# Design review: an antibody Fv against a bacterial VOC family protein

The target is a bacterial VOC family protein, or possibly one domain of it: MIHSSTLKPQAVKFVLMASDMDRAVAFYRDVLGFDESFTTPHWSELRFGDAVLGLHGGGDGSRAQTGLSIQYGDVAQAYAAALVAGATPIQVPEQREGEPIILATLADTEGNVIMFTQYVG

The starting Fv, with each chain numbered sequentially, is: VH: EVQLVESGGGLVKPGGSLRLSCAASGFTVESDSMHWVRQAPGKGLEWVSSIYGEGDSIYYADSVKGRFTISRDNSGNSLFLQMNSLRVEDTAVYYCARLYYEIDGGNFDYYLENWGQGTLVTVSS VL: QSVLTQTPSASGTPGQRVTISCSGSRSLIGDQPVYWFQQFPGAAPQLLIYRYNERASGVPARFSGSKSDTSASLAISGLRSEDEAHYYCAALEVSKVQTVFGGGTKVTVL

The two are predicted to dock like this:
């Protein structure tokens, strides 16, 4: 017998801070390939499929871990694109031994620490 | 239509300072990445410094770090290179260059498309 | 310590094919776009090839580029006297966010 919860979520969102909202929206839309849903000075949403990215205004640009991981077909290209657009490198793309994944970390234009991955297995 | 014009080069003694300027037209310097590249007489190209985004991402070659400062004035649509503690090995033609990138149909391309004609800096006793 | 290494010179007679090589690490060449610039004496460099194999606007089809994990090549087929110039490869080194240039290749048309 399987027990299941009666709670039903309607959405799950990653929430990131933005110190410059227009810059943050442009970075995720134009460089990282998300679709913009709407933009306001205090809250903006972008999406990729069912994934929702929320940008919260009032960020101070400080570096903060987010847990956001974005998978690309070519992480080396995606990483370079992000850097040219003003992101900051933290860990260059690297395959850990014995794992079918290349991992990279960077801070976006707002200080949010995010991960890029590429499946290679 | 895109033009970059460098100025401010000249003759200076070792230990001296110069400030190079690059006047841009046909685009805004705030919207694109900007670079300084130098070429010593009879030598190859050497990257010097870059500024990306709204000025938060600034990088220098190890040979100039701590002595040179890149900056831009968005209102005047200009890029600058402040050069302090100049050495004889800094003698070169200094170019400013625009890195253009575009995203079109899923392609993401970067290239140093536009270069100025350069300004000569001579560091000599 | 990232470097791009080019042979310093190459030569050919009009109509011949000349190939210029650019060697470096996989992180510079295999993983990144490679660029080629043409520079005539007394002039600024001009973009010739981007991505590693795409010609910039107005570049003749006799110029072509290719790469492997650690080497990029520029080929000039049907060499002409106007191709006499210096040629530089370049790439972005992502760990330090630095542009790296090769040392250049002088092409001489005999």
């Amino acid at each position: 017998m399987i027990h299941s919860s009666t709670l039903k979520p309607q959405a799950v969102k990653f929430v990131l801070m933005a110190s410059d909202m227009d810059r943050a929206v442009a970075f995720y839309r134009d460089v990282l390939g998300f679709d913009e849903s709407f933009t306001t000075p205090h809250w903006s949403e972008l999406r990729f499929g069912d994934a929702v990215l929320g940008l919260h205004g009032g960020g101070d640009g400080s570096r903060a871990q987010t847990g956001l991981s974005i998978q690309y077909g070519d992480v080396a290209q995606a990483y370079a694109a992000a850097l040219v657009a003003g992101a900051t490198p933290i860990q260059v793309p690297e395959q850990r031994e014995g794992e079918p994944i290349i991992l990279a970390t960077l801070a976006d234009t707002e200080g949010n620490v995010i991960m890029f991955t590429q499946y290679v297995g | 239509e895109v033009q970059l014009v460098e100025s401010g080069g000249g003759l200076v003694k070792p230990g001296g300072s110069l400030r190079l300027s690059c006047a841009a037209s046909g685009f805004t310097v705030e919207s694109d990445s900007m670079h300084w590249v130098r070429q010593a007489p009879g030598k190859g190209l050497e990257w010097v410094s870059s500024i990306y985004g709204e000025g938060d991402s600034i990088y220098y070659a190890d040979s100039v770090k701590g002595r040179f400062t890149i900056s831009r004035d968005n209102s005047g649509n200009s890029l600058f290179l402040q050069m302090n503690s100049l050495r004889v090995e800094d003698t070169a033609v200094y170019y400013c260059a625009r890195l253009y990138y575009e995203i079109d149909g899923g392609n993401f391309d970067y290239y140093l498309e536009n270069w100025g004609q350069g300004t000569l800096v001579t560091v000599s006793s | 310590q990232s470097v791009l290494t080019q042979t310093p010179s190459a030569s050919g007679t009009p109509g011949q094919r000349v190939t210029i090589s650019c060697s470096g690490s996989r992180s510079l060449i295999g993983d990144q776009p490679v660029y080629w610039f043409q520079q005539f004496p007394g002039a600024a460099p001009q973009l010739l090839i981007y991505r590693y194999n795409e010609r910039a606007s107005g570049v003749p089809a006799r110029f072509s580029g290719s790469k492997s994990d650690t080497s990029a090549s520029l080929a000039i087929s049907g060499l002409r006297s106007e191709d006499e110039a210096h040629y530089y490869c370049a790439a972005l080194e992502v760990s330090k966010v630095q542009t790296v240039f090769g040392g250049g290749t002088k092409v001489t048309v005999l």

All structures and mutation effects here come from computation, and none is measured by experiment.

## VH Y110W with VL D31K and S95T

In the starting design, the first reference, VH Y110 rests on target A80 and V84, VL D31 meets target A76, and VL S95 grazes target P89 and V92. Predicted affinity decreases sharply, and the reference stands. The mutant has no reliable binding mode, so contacts cannot identify the cause.

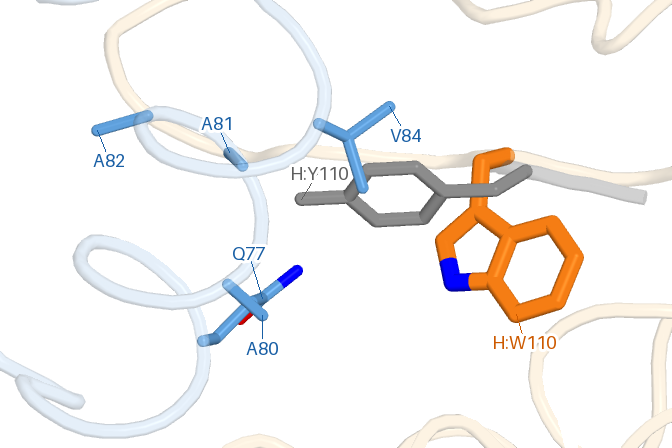
VH Y110W, with the old side chain gray, the new one orange, and target residues including A80 and V84 blue. Only one of the repeated predictions is pictured each time, with dashes for its possible hydrogen bonds; a bond that most other predictions lack is treated as absent in the text.

## VH G53R, E54Y and S57A

VH G53 has no stable contact, VH E54 lies against target R23 near target D20, and VH S57 hydrogen-bonds to the backbone of target G86. The result is a predicted gain, and this mutant becomes the reference. VH R53 brushes target V84 and A85, VH Y54 covers target R23 and T109, and VH A57 stays against target G86. Replacing a repelled carboxylate with an aromatic ring plausibly helps, although no mutation is isolated.

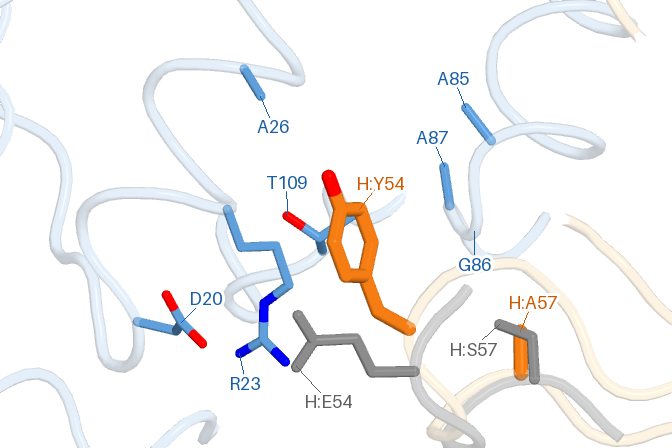
VH E54Y and S57A beside target D20, R23, G86 and T109.

## VH L99G

VH L99, in CDR-H3, presses on target V84. Removing its side chain is expected to help, and the mutation is kept. Glycine makes no lasting contact, but VH I103 gains target V31 and A81, and VH F108 gains target A80. The freed space may let the loop settle, outweighing the lost VH S33 hydrogen bond to target V84 and the lost VH Y110 contact with target A80.

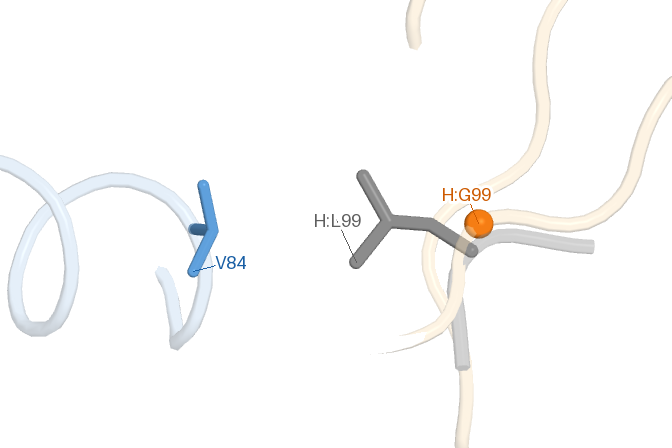
VH L99G beside target V84.

## VH D56G with VL L92F and V97M

VH D56 forms a salt bridge with target R23, VL L92 skims target A80 and V84, and VL V97 sits by target L83 and P89. This mutant is expected to be a much weaker binder and is dropped. It cannot be placed confidently on the target, which leaves the missing salt bridge only a suspect.

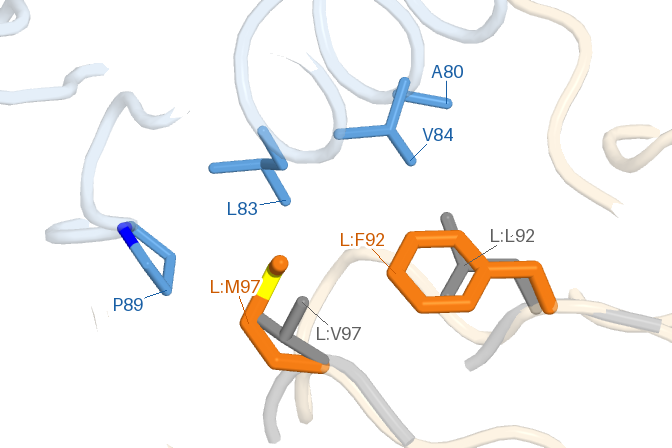
VL L92F and V97M, overlaid on the reference pose, near target A80, L83, V84 and P89.

## VH D56G with VL V97M

This pair again replaces the VH aspartate bridging to target R23 and the VL valine beside target L83 and P89. A large predicted loss follows, leaving the reference unchanged. No dependable complex emerges, but the loss evidently does not require VL L92F.

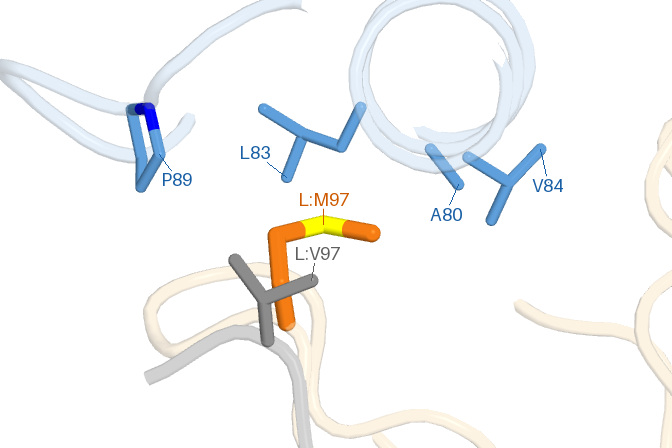
VL V97M, overlaid on the reference pose, near target L83 and P89.

## VH D56G and Y111W with VL D31S

VH D56 pairs with target R23, VH Y111 has no consistent partner, and VL D31 touches target A76. Predicted affinity increases, and all three mutations carry forward. The binder shifts: VH G56 lies loosely along target A87 to P89, the VL S31 backbone hydrogen-bonds to target Q77, and VH W111 remains out of steady contact. CDR-H2 gains packing on target L83, A85 and G86, while some CDR-H3 and CDR-L3 contacts lapse. The salt bridge is therefore dispensable here, perhaps because the new placement compensates.

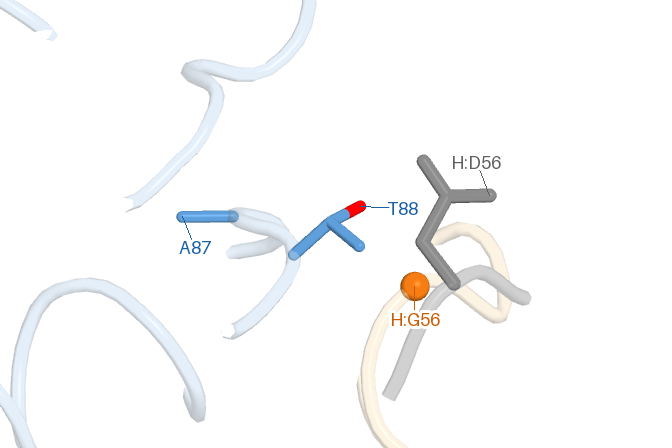
VH D56G near target A87 and T88, with the old binder overlaid on the new pose.

## VH A57V and F108I

VH A57 now contacts target L83 and P89, while VH F108 spans target A80, A81 and V84. By the score the mutant is far inferior, and neither mutation is kept. Its position on the target is uncertain. Isoleucine may cover the small helix side chains less well than a flat ring, but the valine could also be responsible.

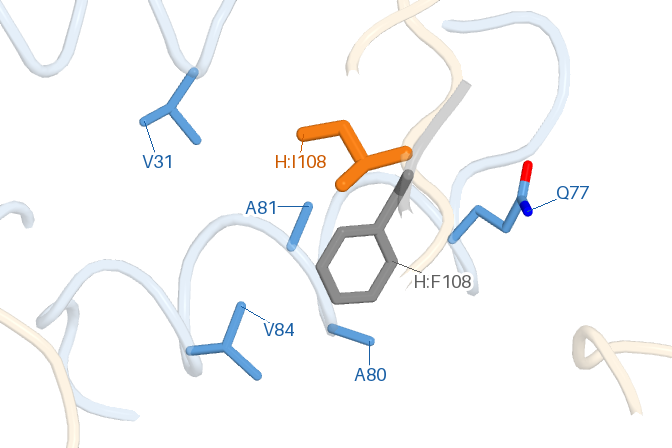
VH F108I beside target A80, A81 and V84.

## VH Y54E, G56R and A57S

VH Y54 lies across target R23, G86 and T109, VH G56 grazes target A87 to P89, and VH A57 meets target L83 and P89. These mutations are expected to hurt considerably, so the reference holds. There is no trustworthy structure to inspect. Two mutations restore starting residues, and the glutamate may renew the repulsion from target D20, though the arginine's share is unknown.

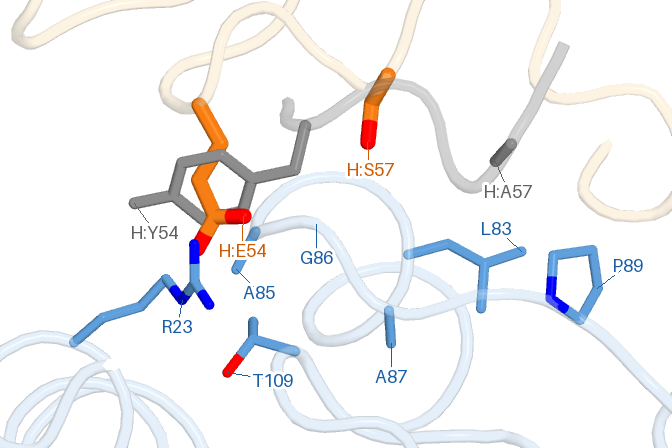
VH Y54E and A57S near target R23, L83, G86, P89 and T109.

## VH Y52Q, Y54Q and Y110M

VH Y52 and Y110 both bear on target V84, and VH Y54 covers target R23, G86 and T109. Predicted affinity falls steeply, and the tyrosines stay. The mutant finds no convincing placement. Flexible side chains probably replace broad ring surfaces poorly, but the three effects cannot be separated.

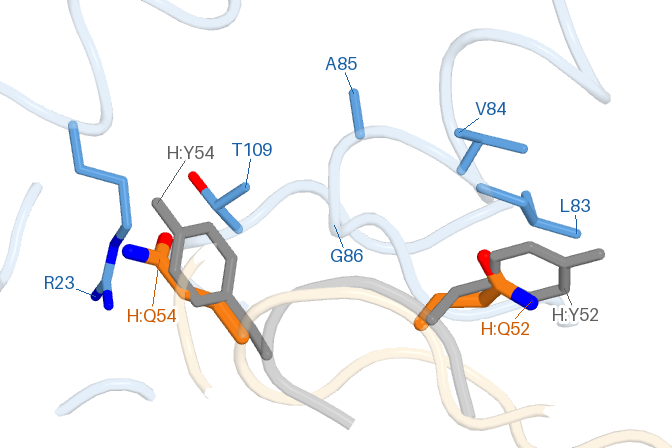
VH Y52Q and Y54Q, overlaid on the reference pose, near target R23, V84, G86 and T109.

## VL L92F and V97M

In the current reference, VL L92 has no stable contact and VL V97 touches target A80. The mutant is expected to be a stronger binder and becomes the reference. VL F92 reaches target V84, and VL M97 spans target A80 and L83, so the larger hydrophobic side chains appear to fill space beside the helix. The same pair accompanies a large predicted loss in the earlier mutant with VH D56G. Only VH Y111W and VL D31S distinguish the two sequences, suggesting that one or both make the combination workable.

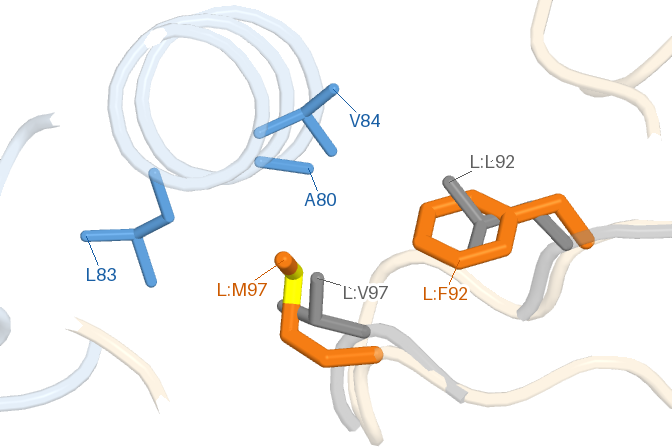
VL L92F and V97M beside target A80, L83 and V84.

## VH Y54W and Y101L with VL F92Y

VH Y54 contacts target R23, G86 and T109, VH Y101 rests on target V84 and A85, and VL F92 meets target V84. The predicted loss is large, and the mutant is set aside. VH W54 keeps only target R23, VL Y92 scarcely reaches target V84, and VL Q32 loses its hydrogen bond to target Q77. VH L101 retains both partners, so poorer fit of the two altered rings is the likelier explanation.

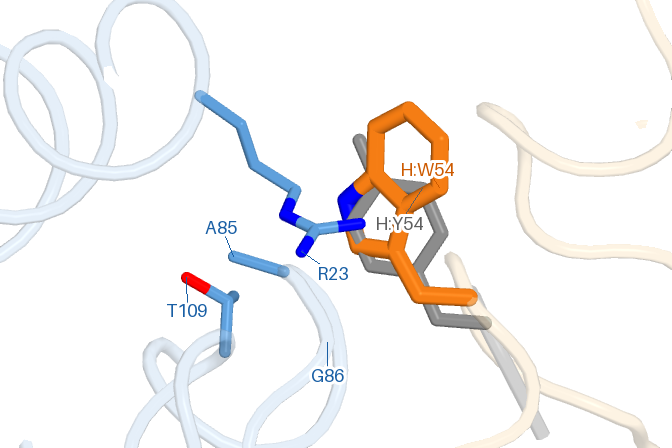
VH Y54W beside target R23, G86 and T109.

## VH F108G

The VH F108 ring lies over target A80, A81 and V84. Without it, predicted affinity decreases greatly, so phenylalanine stays. Glycine merely brushes target Q77, and the VL Q32 hydrogen bond to that residue disappears. VH I103 picks up target A81, apparently too little to compensate. This single mutation gives direct evidence that the side chain matters, probably by burying the hydrophobic helix face.

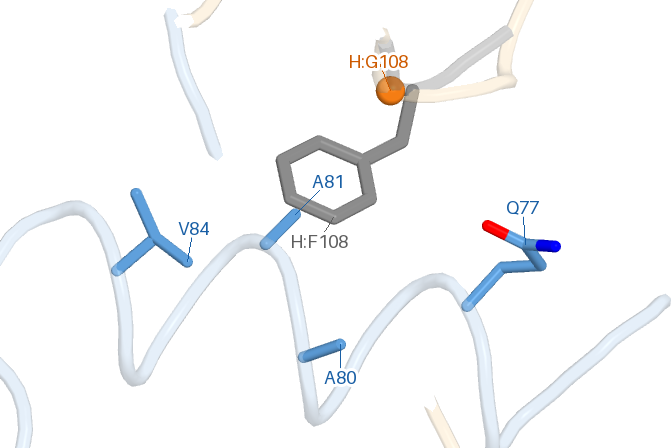
VH F108G beside target Q77, A80, A81 and V84.

## VH S33P and N107K

In this reference, VH S33 again hydrogen-bonds to the backbone of target V84, while VH N107 has no regular contact. The mutant is superior by the score, and both mutations are adopted. VH P33 touches target V84 only lightly and VH K107 finds no steady partner, but VH R53 gains a backbone-to-backbone hydrogen bond with target V84. Proline may help position the neighbouring CDR-H2, although a contribution from lysine cannot be excluded.

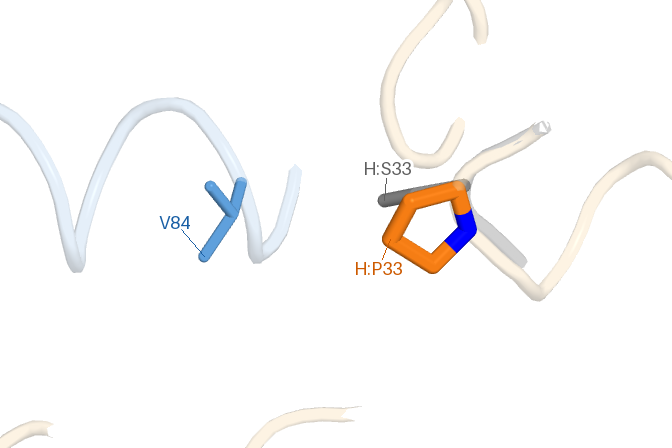
VH S33P beside target V84.

## VH Y52R and G56P

VH Y52 leans on target V84, and VH G56 skirts target A87 to P89. A far weaker binder is expected, and the reference is retained. With no reliable model of the complex, the cause is unclear: arginine may put charge against a hydrophobic surface, or proline may forbid a loop shape that glycine allows.

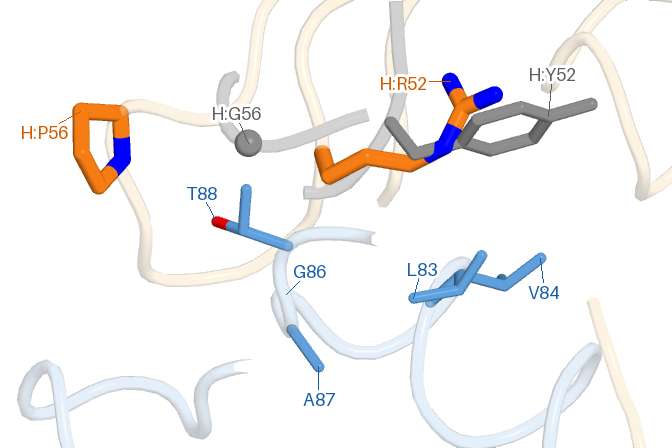
VH Y52R and G56P near target V84, G86, A87 and T88.

## VH A57R with VL S31W and V94R

VH A57 lightly touches target L83, A87 and P89, the VL S31 backbone bonds to target Q77, and VL V94 sits on target A76 and A80. Together the mutations are expected to hurt badly, and none is kept. VH R57 meets target P89, VL W31 loses steady contact, and VL R94 lies against target Q77 and A80. CDR-H3 gains backbone hydrogen bonds to target Q77, but CDR-H2 loses its bond to target V84 and its packing on target G86, seemingly a poor exchange.

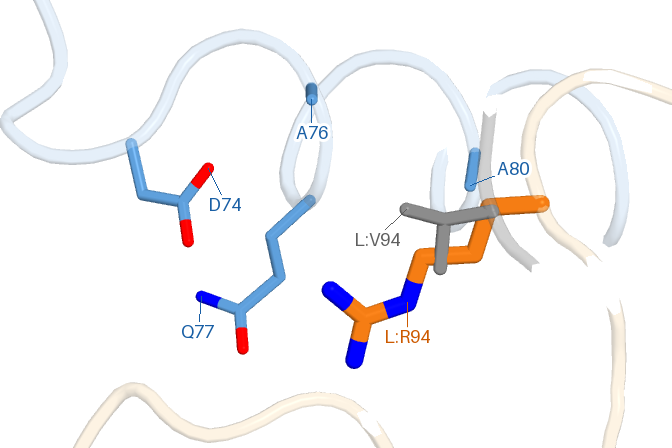
VL V94R beside target D74, A76, Q77 and A80.

## The resulting design

The best design combines VH S33P, G53R, E54Y, D56G, S57A, L99G, N107K and Y111W with VL D31S, L92F and V97M. Its predicted affinity is far above that of the start, and its interface is modelled with confidence.

Its sequence is: VH: EVQLVESGGGLVKPGGSLRLSCAASGFTVESDPMHWVRQAPGKGLEWVSSIYRYGGAIYYADSVKGRFTISRDNSGNSLFLQMNSLRVEDTAVYYCARGYYEIDGGKFDYWLENWGQGTLVTVSS VL: QSVLTQTPSASGTPGQRVTISCSGSRSLIGSQPVYWFQQFPGAAPQLLIYRYNERASGVPARFSGSKSDTSASLAISGLRSEDEAHYYCAAFEVSKMQTVFGGGTKVTVL

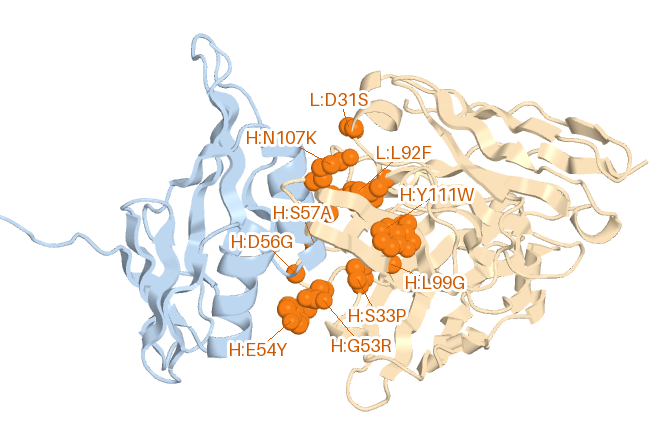
The whole final complex, with the target pale blue, the binder pale orange, and side chains that differ from the start as orange spheres.

## What this target wants

The predictions favor hydrophobic cover for the target helix from A76 to A85, centred on V84. VH Y52, Y101, F108 and Y110 and VL F92 surround that valine with aromatic rings, and VH F108 has the clearest individual support. Aliphatic VL V94 and M97 extend the cover to target A76, A80 and L83, while VH I103 reaches target V31. Glycine is preferred to leucine at VH 99, probably because it leaves the loop room.

At the edges, the predictions favor tyrosine at VH 54 against target R23, G86 and T109, with small residues at VH 56 and 57. Hydrogen bonds link the VH R53 backbone to target V84, and VL S31 and Q32 to target Q77.

The models argue against stripping the ring from VH 108. Less certainly, since these mutations come in groups, they disfavor replacing or enlarging the other contacting rings, placing an acid near target D20, and bringing arginine onto the hydrophobic helix face. Mutations rejected in one combination can still give a predicted gain once the binder sits differently.